User: The target is bacterial dihydrofolate reductase.

Target sequence: MKIAMIAAMARDRVIGRDNAMPWHLPADLAHFKQVTLGKPILMGRRTFESIGRPLPGRRNLVISRNPDYAPSGVEVFPSVEAALAAVGEVPEVMIIGGGKLYTQLLERADVLYLTHIDLTVEGDTRFPDYQAYAWNRRDLVCHQPDERNPYPYRFETLERQR

Starting binder: GGEEEARLRRYFTGELDRLLQRISDNADAIFAKKAGPSHDGYAEAKFNMLFYFMYYNLPEDAYDRLYAELKAEFDPFLEKFKARRRAYEAAQ

Backbone model:
């Protein structure tokens, strides 16, 4: 089983502000769906609460240490290890955030699916310094802004060098 | 169909109304924070998070129409929020 992380970030690896995205980029929503659909997604409680409802077509796994936390439509686990054990035999589990979970799991990540948005914004959460590890670039697709997507953006896929 | 789209429109309009009410109710606490991101950016970021679930439940043309409708409600709120922020800062 591969552990993959998916994240969209502005310049300086900014991924959020107060558990929310400081941009609207429908192309990234489409990319997120394309990459994650049919795969288990693992997230922190704050990330789930920011999304508000389970994402359809995927097992939604949420980390919470509160034993009474049991929102409808998700599986809740007290730890990352419990969640990963419950995933079972799947090709890839998708870590979708937030920043604490990305930082905790970066050393173990086999794949990064990164969206780089050419935008400078203020944020309180950053994707960890993944360049501290060695990666092979599997894919890079660059896009110019358009009517629906007001910033330049790139989809990058990185695989861990072993 | 059109009945399901209308139901989702009512749902997401309700979600936006609740979000704007929460932001308005907590505005002074938001403005009191001295460090960190801009206060106007906070409201914009919360607005943007509504669209994860909405994107996956509508065809793209229906999504674009509903986004435009919600944006039309949000933009006047954002202007009032900015004015309220400036008044708060002037009173400091």
């Amino acid at each position: 089983m591969k552990i993959a992380m998916i994240a969209a970030m502005a310049r300086d690896r900014v991924i959020g502000r107060d558990n929310a995205m400081p941009w609207h980029l429908p192309a990234d929503l489409a990319h997120f769906k394309q990459v994650t659909l049919g795969k288990p997604i693992l997230m922190g409680r704050r990330t789930f609460e920011s999304i508000g409802r389970p994402l359809p077509g995927r097992r939604n796994l949420v980390i919470s240490r509160n034993p009474d936390y049991a929102p409808s439509g998700v599986e809740v686990f007290p730890s990352v290890e419990a969640a990963l054990a419950a995933v079972g035999e799947v090709p890839e589990v998708m870590i979708i955030g937030g920043g604490k979970l990305y930082t905790q799991l970066l050393e173990r990540a086999d794949v990064l699916y990164l969206t780089h948005i050419d935008l400078t914004v203020e944020g309180d959460t950053r994707f960890p310094d993944y360049q501290a590890y060695a990666w092979n670039r599997r894919d890079l697709v660059c896009h110019q802004p358009d009517e629906r997507n007001p910033y330049p953006y790139r989809f990058e896929t990185l695989e861990r060098q072993r | 169909g059109g009945e399901e789209e209308a139901r989702l429109r009512r749902y997401f309009t309700g979600e936006l109304d609740r979000l704007l009410q929460r932001i308005s109710d907590n505005a002074d606490a938001i403005f009191a924070k001295k460090a960190g991101p801009s206060h106007d950016g906070y409201a914009e970021a919360k607005f943007n998070m509504l669209f994860y679930f909405m994107y996956y439940n509508l065809p793209e043309d229906a999504y674009d129409r509903l986004y435009a409708e919600l944006k039309a409600e949000f933009d006047p709120f954002l202007e009032k929020f900015k004015a309220r922020r400036r008044a708060y800062e002037a009173a400091q």

The structures and binding changes discussed here are computed predictions, not experimental observations.

What does S38→G do to the binder?

Advisor: Predicted binding stays about the same. In this binder loop, glycine keeps serine's backbone hydrogen bond to target R17 but loses the one to E122, which seems dispensable. The starting binder remains the template, the design on which mutations are made.

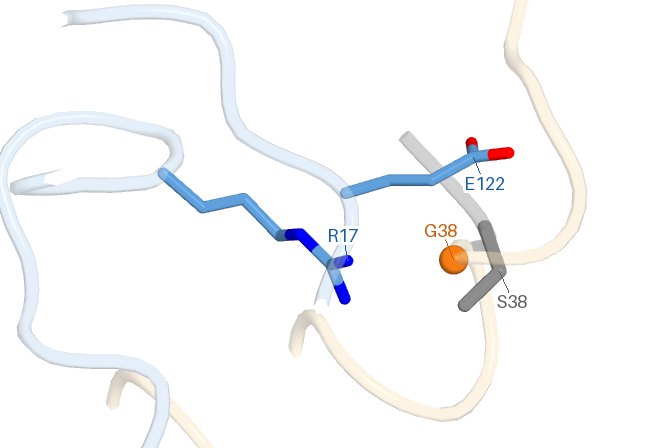
S38→G beside target R17 and E122, with the old side chain gray, the new one orange and target residues blue. The close-ups each come from a single predicted structure, whose polar contacts are dashed; only those that persist from model to model count as bonds in the text.

User: What about Y52→F/Y56→M?

Advisor: This variant comes out far ahead in the prediction and becomes the template. Both positions lie on the binder's second helix. F52 keeps tyrosine's contacts with target M21, L29, F32 and I51 and adds L55. M56 gives up a hydrogen bond to target L29's backbone and contact with P56, and rests against L29, F32, K33 and L55. This largely hydrophobic patch probably suits side chains without a hydroxyl to bury, though neither mutation can be credited alone.

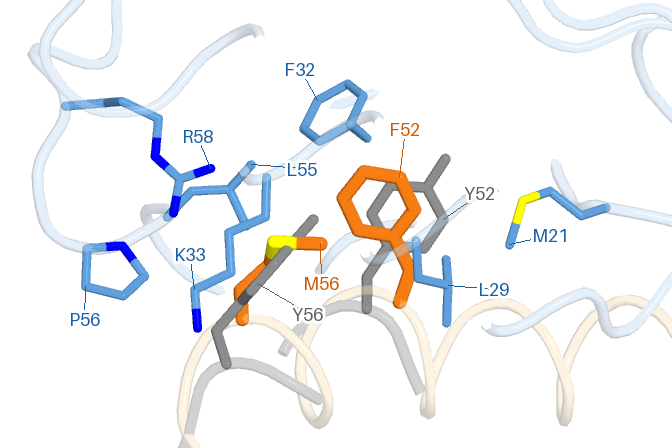
Y52→F/Y56→M among target M21, L29, F32, K33 and L55.

User: How does Y67→Q fare?

Advisor: The modelled interaction hardly changes, so the template stays. Tyrosine on the binder's third helix leans on target H24, while glutamine only grazes it, suggesting that this contact contributes little.

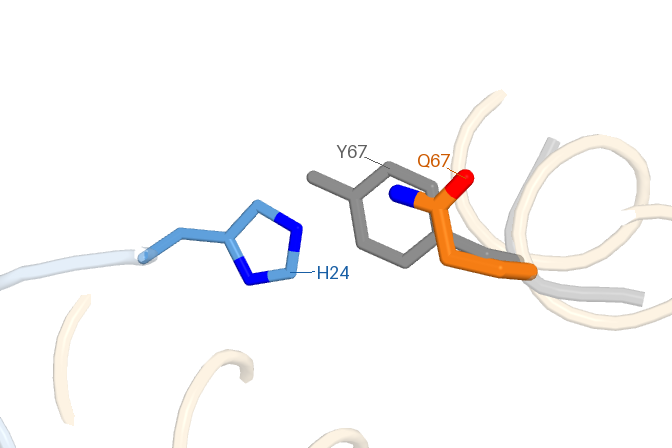
Y67→Q next to target H24.

User: And A45→L?

Advisor: It is predicted to boost binding and joins the template. Alanine on the second helix touches target A20, whereas leucine also reaches R17 and P22. Elsewhere, binder Y55 and L58 gain backbone hydrogen bonds to target K33, while contacts with target D18 disappear. The benefit may therefore reflect a shifted fit as well as wider coverage of the target loop.

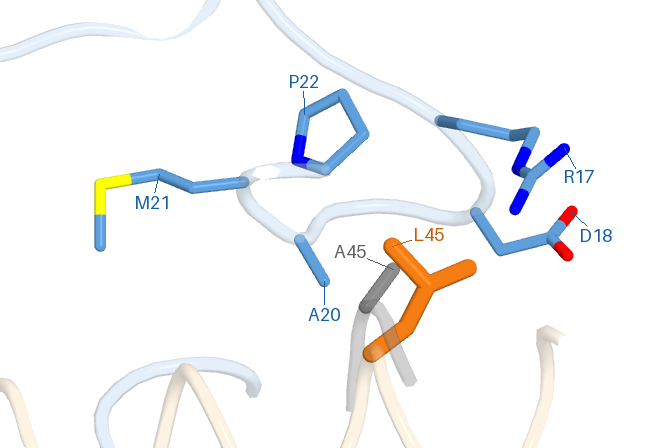
A45→L against target R17, A20 and P22.

User: What happens with M56→E?

Advisor: The modelled interaction gets weaker, and the template keeps methionine. Glutamate forms a salt bridge with target R58 but leaves L29 and F32, and binder Y55 loses its hold on target K33. The charge pair apparently cannot repay the lost hydrophobic packing.

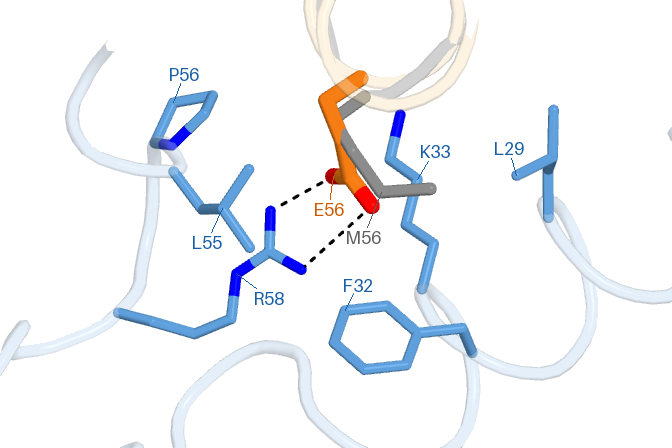
M56→E with target L29, F32, K33 and R58.

User: What does F52→V/Y55→W/M56→Q give?

Advisor: This variant is far less likely to bind, by the model, and is set aside. It has no reliable placement, so its contacts are unknown. In the template, all three residues lie against target L29 and its surroundings. A smaller residue at 52, a bulkier one at 55 and a polar one at 56 could each disturb that fit.

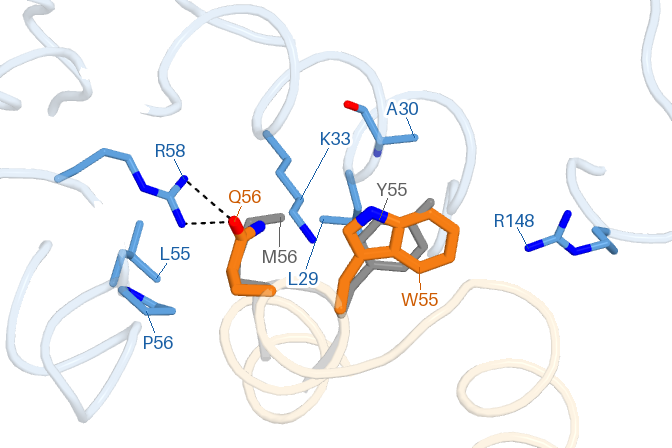
Y55→W/M56→Q near target L29, A30, K33 and L55.

User: How about N57→F?

Advisor: It comes out behind in the prediction, so asparagine stays. At this end of the binder's second helix, either side chain touches target P56, and binder M56 now does too. These contacts do not explain the decline.

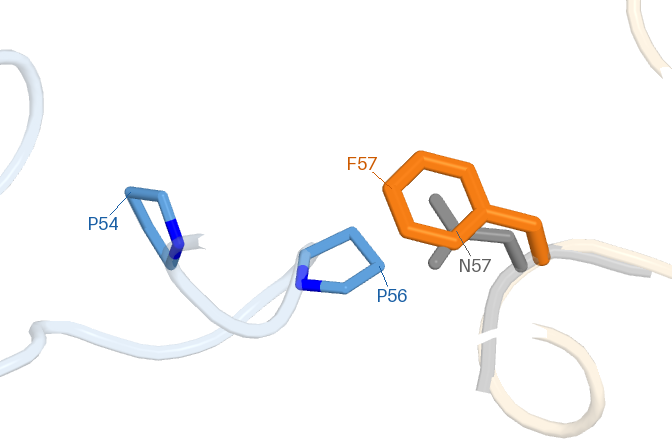
N57→F beside target P54 and P56.

User: What is the effect of G41→A/Y55→W?

Advisor: The pair is predicted to diminish binding sharply and is not kept. Binder position 41, on the second helix, only brushes target R17 either way. Tryptophan at 55 retains target L29 and A30 and reaches P26, but loses tyrosine's packing and backbone hydrogen bond with K33. Binder L58 loses its bond there too. Letting go of target K33 is a plausible cause, although an effect of the alanine cannot be excluded.

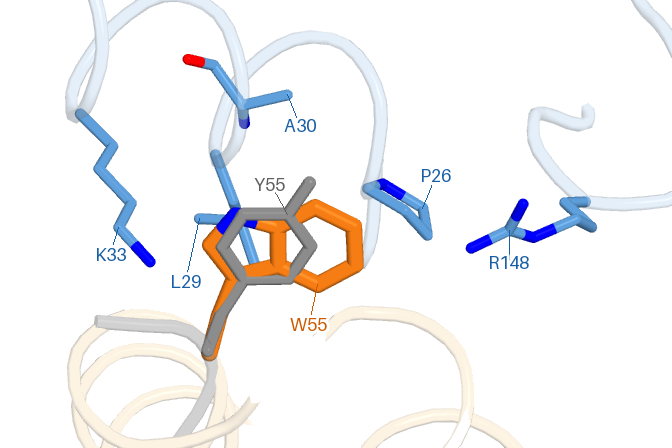
Y55→W with target P26, L29, A30 and K33.

User: And Y11→R/F53→L/Y63→F?

Advisor: The modelled interaction gets much weaker, leaving the template unchanged. In the template, Y11 on the first helix hydrogen-bonds to target R53, binder F53 lies against target R53 and L55, and binder Y63 hydrogen-bonds to target H24. The variant cannot be positioned with confidence. Repulsion between arginines, loss of an aromatic ring and removal of a hydroxyl are all possible contributors.

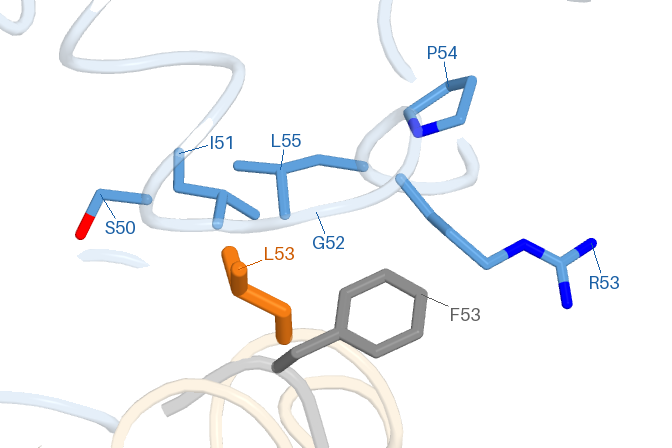
F53→L, with the variant overlaid on the template's pose, near target I51, R53 and L55.

User: What does M49→Q do?

Advisor: It falls far behind in the prediction, so methionine is retained. From the middle of the second helix, methionine nestles among target A20, M21, S50 and I51. Glutamine hydrogen-bonds to target S50 and the N19 backbone but loses M21 and I51. Binder N48 also loses its bond to target W23, and binder F52 its contact with target M21. This spot seems to need nonpolar packing, since an amide must shed water to make its new bonds.

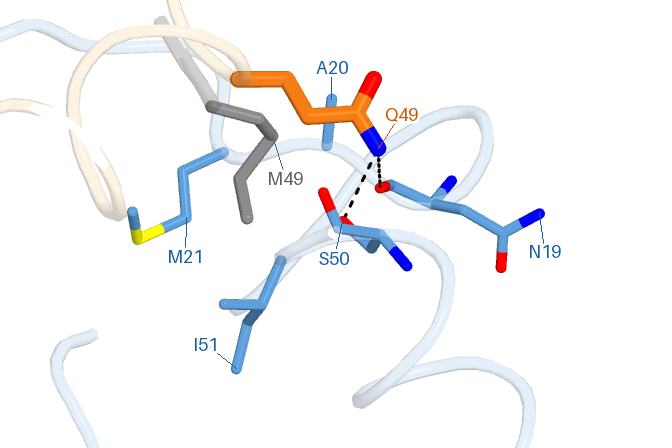
M49→Q among target N19, A20, M21, S50 and I51.

User: How does N48→L/N57→D/L58→Y turn out?

Advisor: By the model, it is much less likely to bind, and the template stands. No dependable bound arrangement emerges. Leucine cannot reproduce the side-chain hydrogen bonds from binder N48 to the backbone of target M21 and W23. That may matter, but so may the new charge near target P56 or the change at binder loop residue L58, whose backbone bonds to target K33.

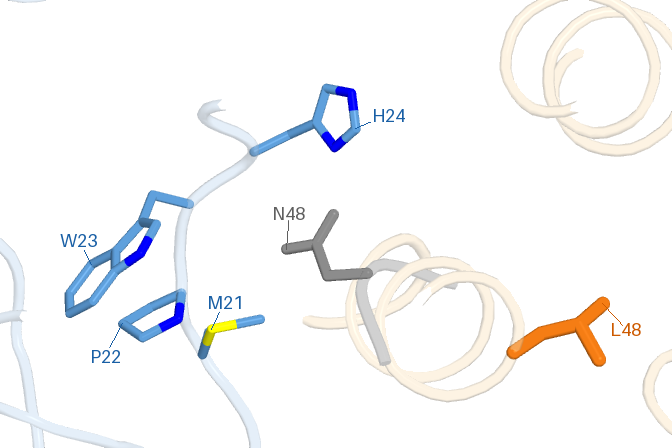
N48→L, with the variant superimposed on the template's pose, beside target M21, P22, W23 and H24.

User: What about L45→Y?

Advisor: This mutation is predicted to diminish binding, so leucine stays. Tyrosine keeps target R17 and P22 but trades A20 for M21. Although other contacts appear, binder Y55 loses its backbone bond to target K33. The large ring may nudge the helix into a poorer fit.

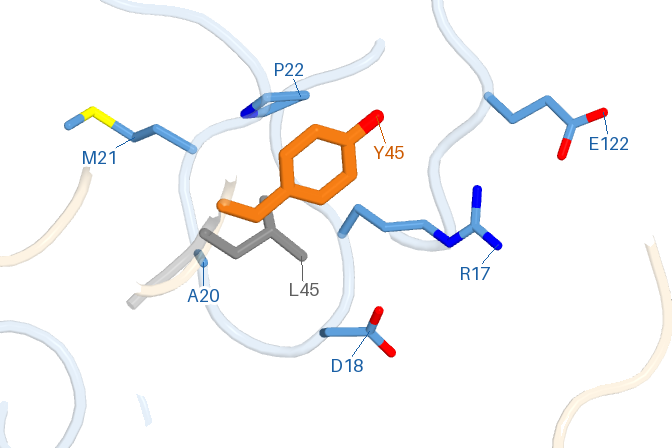
L45→Y against target R17, A20, M21 and P22.

User: And A35→S/F52→D/Y55→F?

Advisor: The variant comes out far behind in the prediction and is dropped. Its position on the target is uncertain. In the template, loop residue A35 has no lasting target contact, while F52 and Y55 both engage the patch around target L29. Burying aspartate's charge there is a likely problem, but the mutations are not separated.

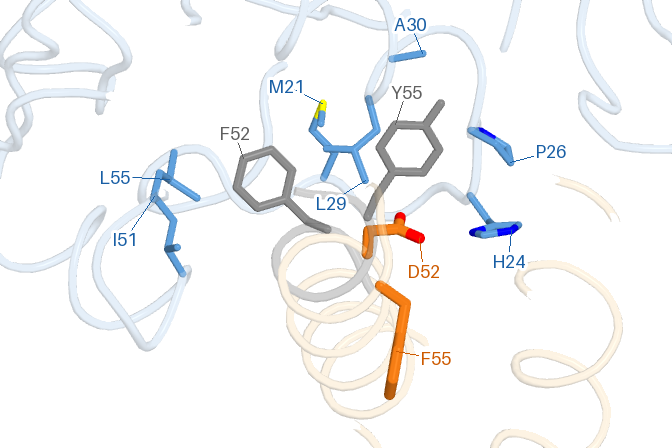
F52→D/Y55→F near target M21, L29, A30, I51 and L55.

User: What comes of L45→E?

Advisor: Binding becomes less likely, by the model, and the template is unchanged. Glutamate touches target A20, M21 and P22 but loses R17 instead of forming a salt bridge with it. An unpaired charge probably sits poorly against these nonpolar residues.

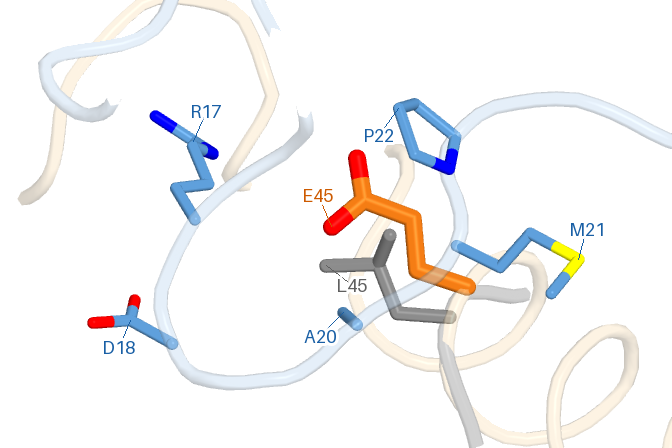
L45→E beside target R17, A20, M21 and P22.

User: How does N48→F compare?

Advisor: The modelled interaction weakens, so the template keeps asparagine. Its amide reaches from the second helix to hydrogen-bond with the backbone of target M21 and W23, whereas phenylalanine merely rests on W23. The backbone bonds to target K33 also vanish. This stretch of target backbone appears to need a polar partner.

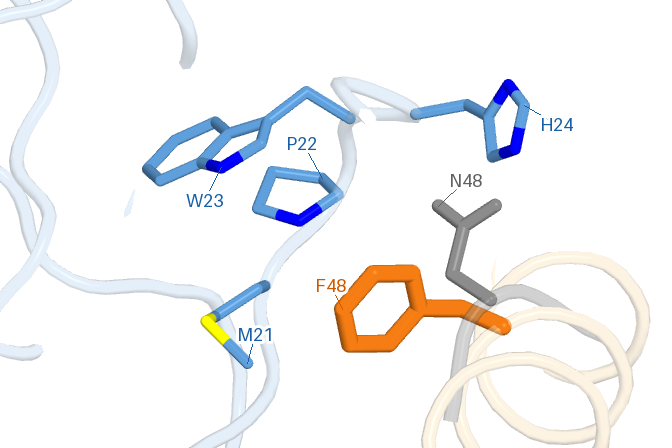
N48→F with target M21, P22, W23 and H24.

User: What about F51→L?

Advisor: It comes out ahead in the prediction and enters the template. Phenylalanine on the second helix only skims target H24 and L29, while leucine settles against H24. Binder M49 loses contact with target M21, yet the smaller, more flexible side chain seems to fit better overall.

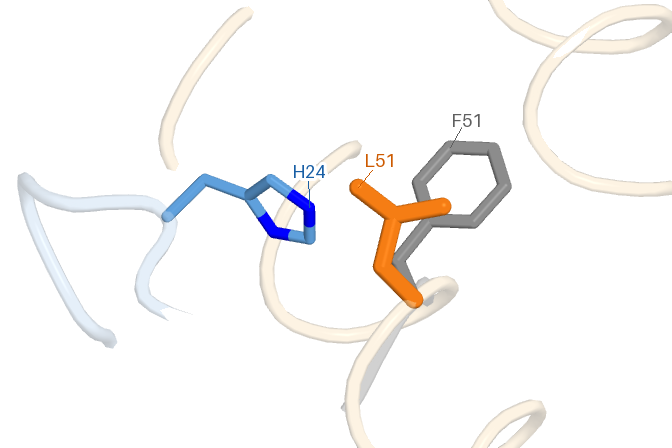
F51→L next to target H24.

User: And D64→E?

Advisor: The prediction is about level, and aspartate stays. Both acids form a salt bridge from the binder's third helix to target R148. The longer glutamate adds some packing against that arginine, with no evident benefit.

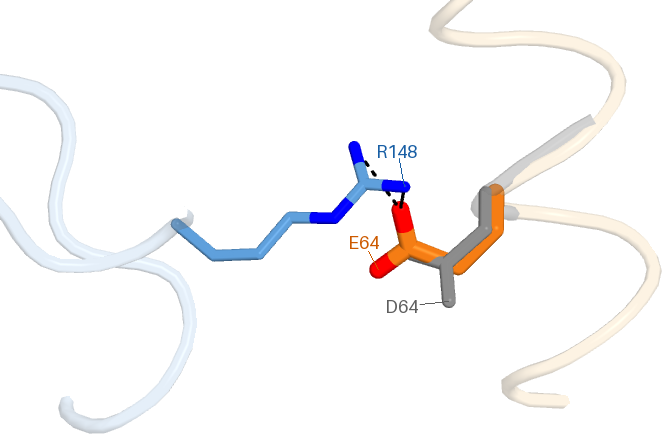
D64→E facing target R148.

User: What does L45→A/F53→V/N57→Y do?

Advisor: The modelled interaction gets stronger, and this variant becomes the template. Binder Y57 keeps asparagine's contact with target P56, lies against R53, and hydrogen-bonds to R53 and the P54 backbone. Binder V53 touches target I51 in place of R53 and L55. Binder A45 keeps target A20, gives up packing with M21 and P22, and makes a backbone-to-backbone hydrogen bond with M21.

Tyrosine's hydroxyl may supply what phenylalanine lacks at 57, and valine may leave it room. Since leucine outranks alanine at 45 in an earlier template, the gain cannot be assigned to alanine's return, or to any single mutation.

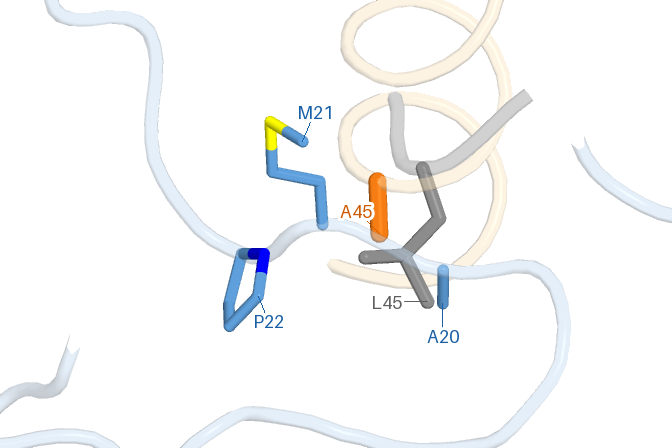
L45→A beside target A20, M21 and P22.

User: Which design is best overall, and what does this target want from a binder?

Advisor: The best is this last template, which carries F51→L/Y52→F/F53→V/Y56→M/N57→Y. It comes out far ahead of the start in the prediction, with a confidently modelled interface.

Final binder: GGEEEARLRRYFTGELDRLLQRISDNADAIFAKKAGPSHDGYAEAKFNMLLFVMYMYLPEDAYDRLYAELKAEFDPFLEKFKARRRAYEAAQ

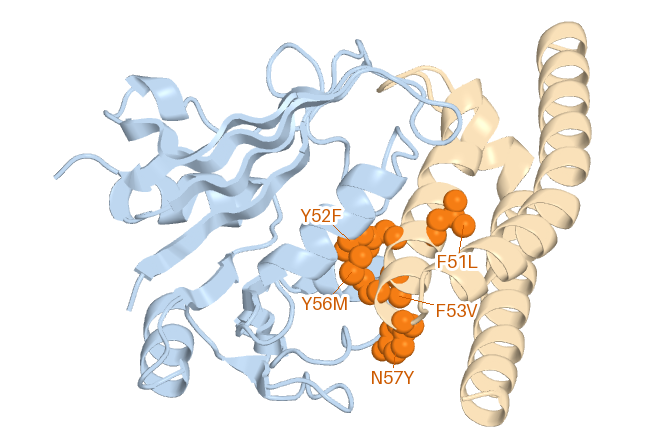
The whole final complex, with the target pale blue, the binder pale orange and side chains that differ from the start as orange spheres.

The predictions favor an interface carried by the binder's second helix. Its center is nonpolar, with M49, F52 and M56 covering the target surface formed by M21, L29, F32, I51 and L55. Hydrogen bonds flank it: binder N48 pairs with the target backbone at M21 and W23, and binder Y55 and L58 hold target K33 through backbone bonds.

Leucine is preferred to phenylalanine at binder position 51. Tyrosine at 57 is favored together with valine at 53 and alanine at 45, a position that also accommodates leucine. Binder E60 and D64 pair with target R148, and either acid serves at 64, while positions 38 and 67 tolerate the mutations tried.

The predictions argue against glutamine at 49, glutamate at 56, tyrosine or glutamate at 45, and phenylalanine at 48 or 57. Tryptophan at 55 and valine or aspartate at 52 are suspect, though they appear only in combinations. Here, a new hydrogen bond or salt bridge is not expected to help if it costs the central hydrophobic packing.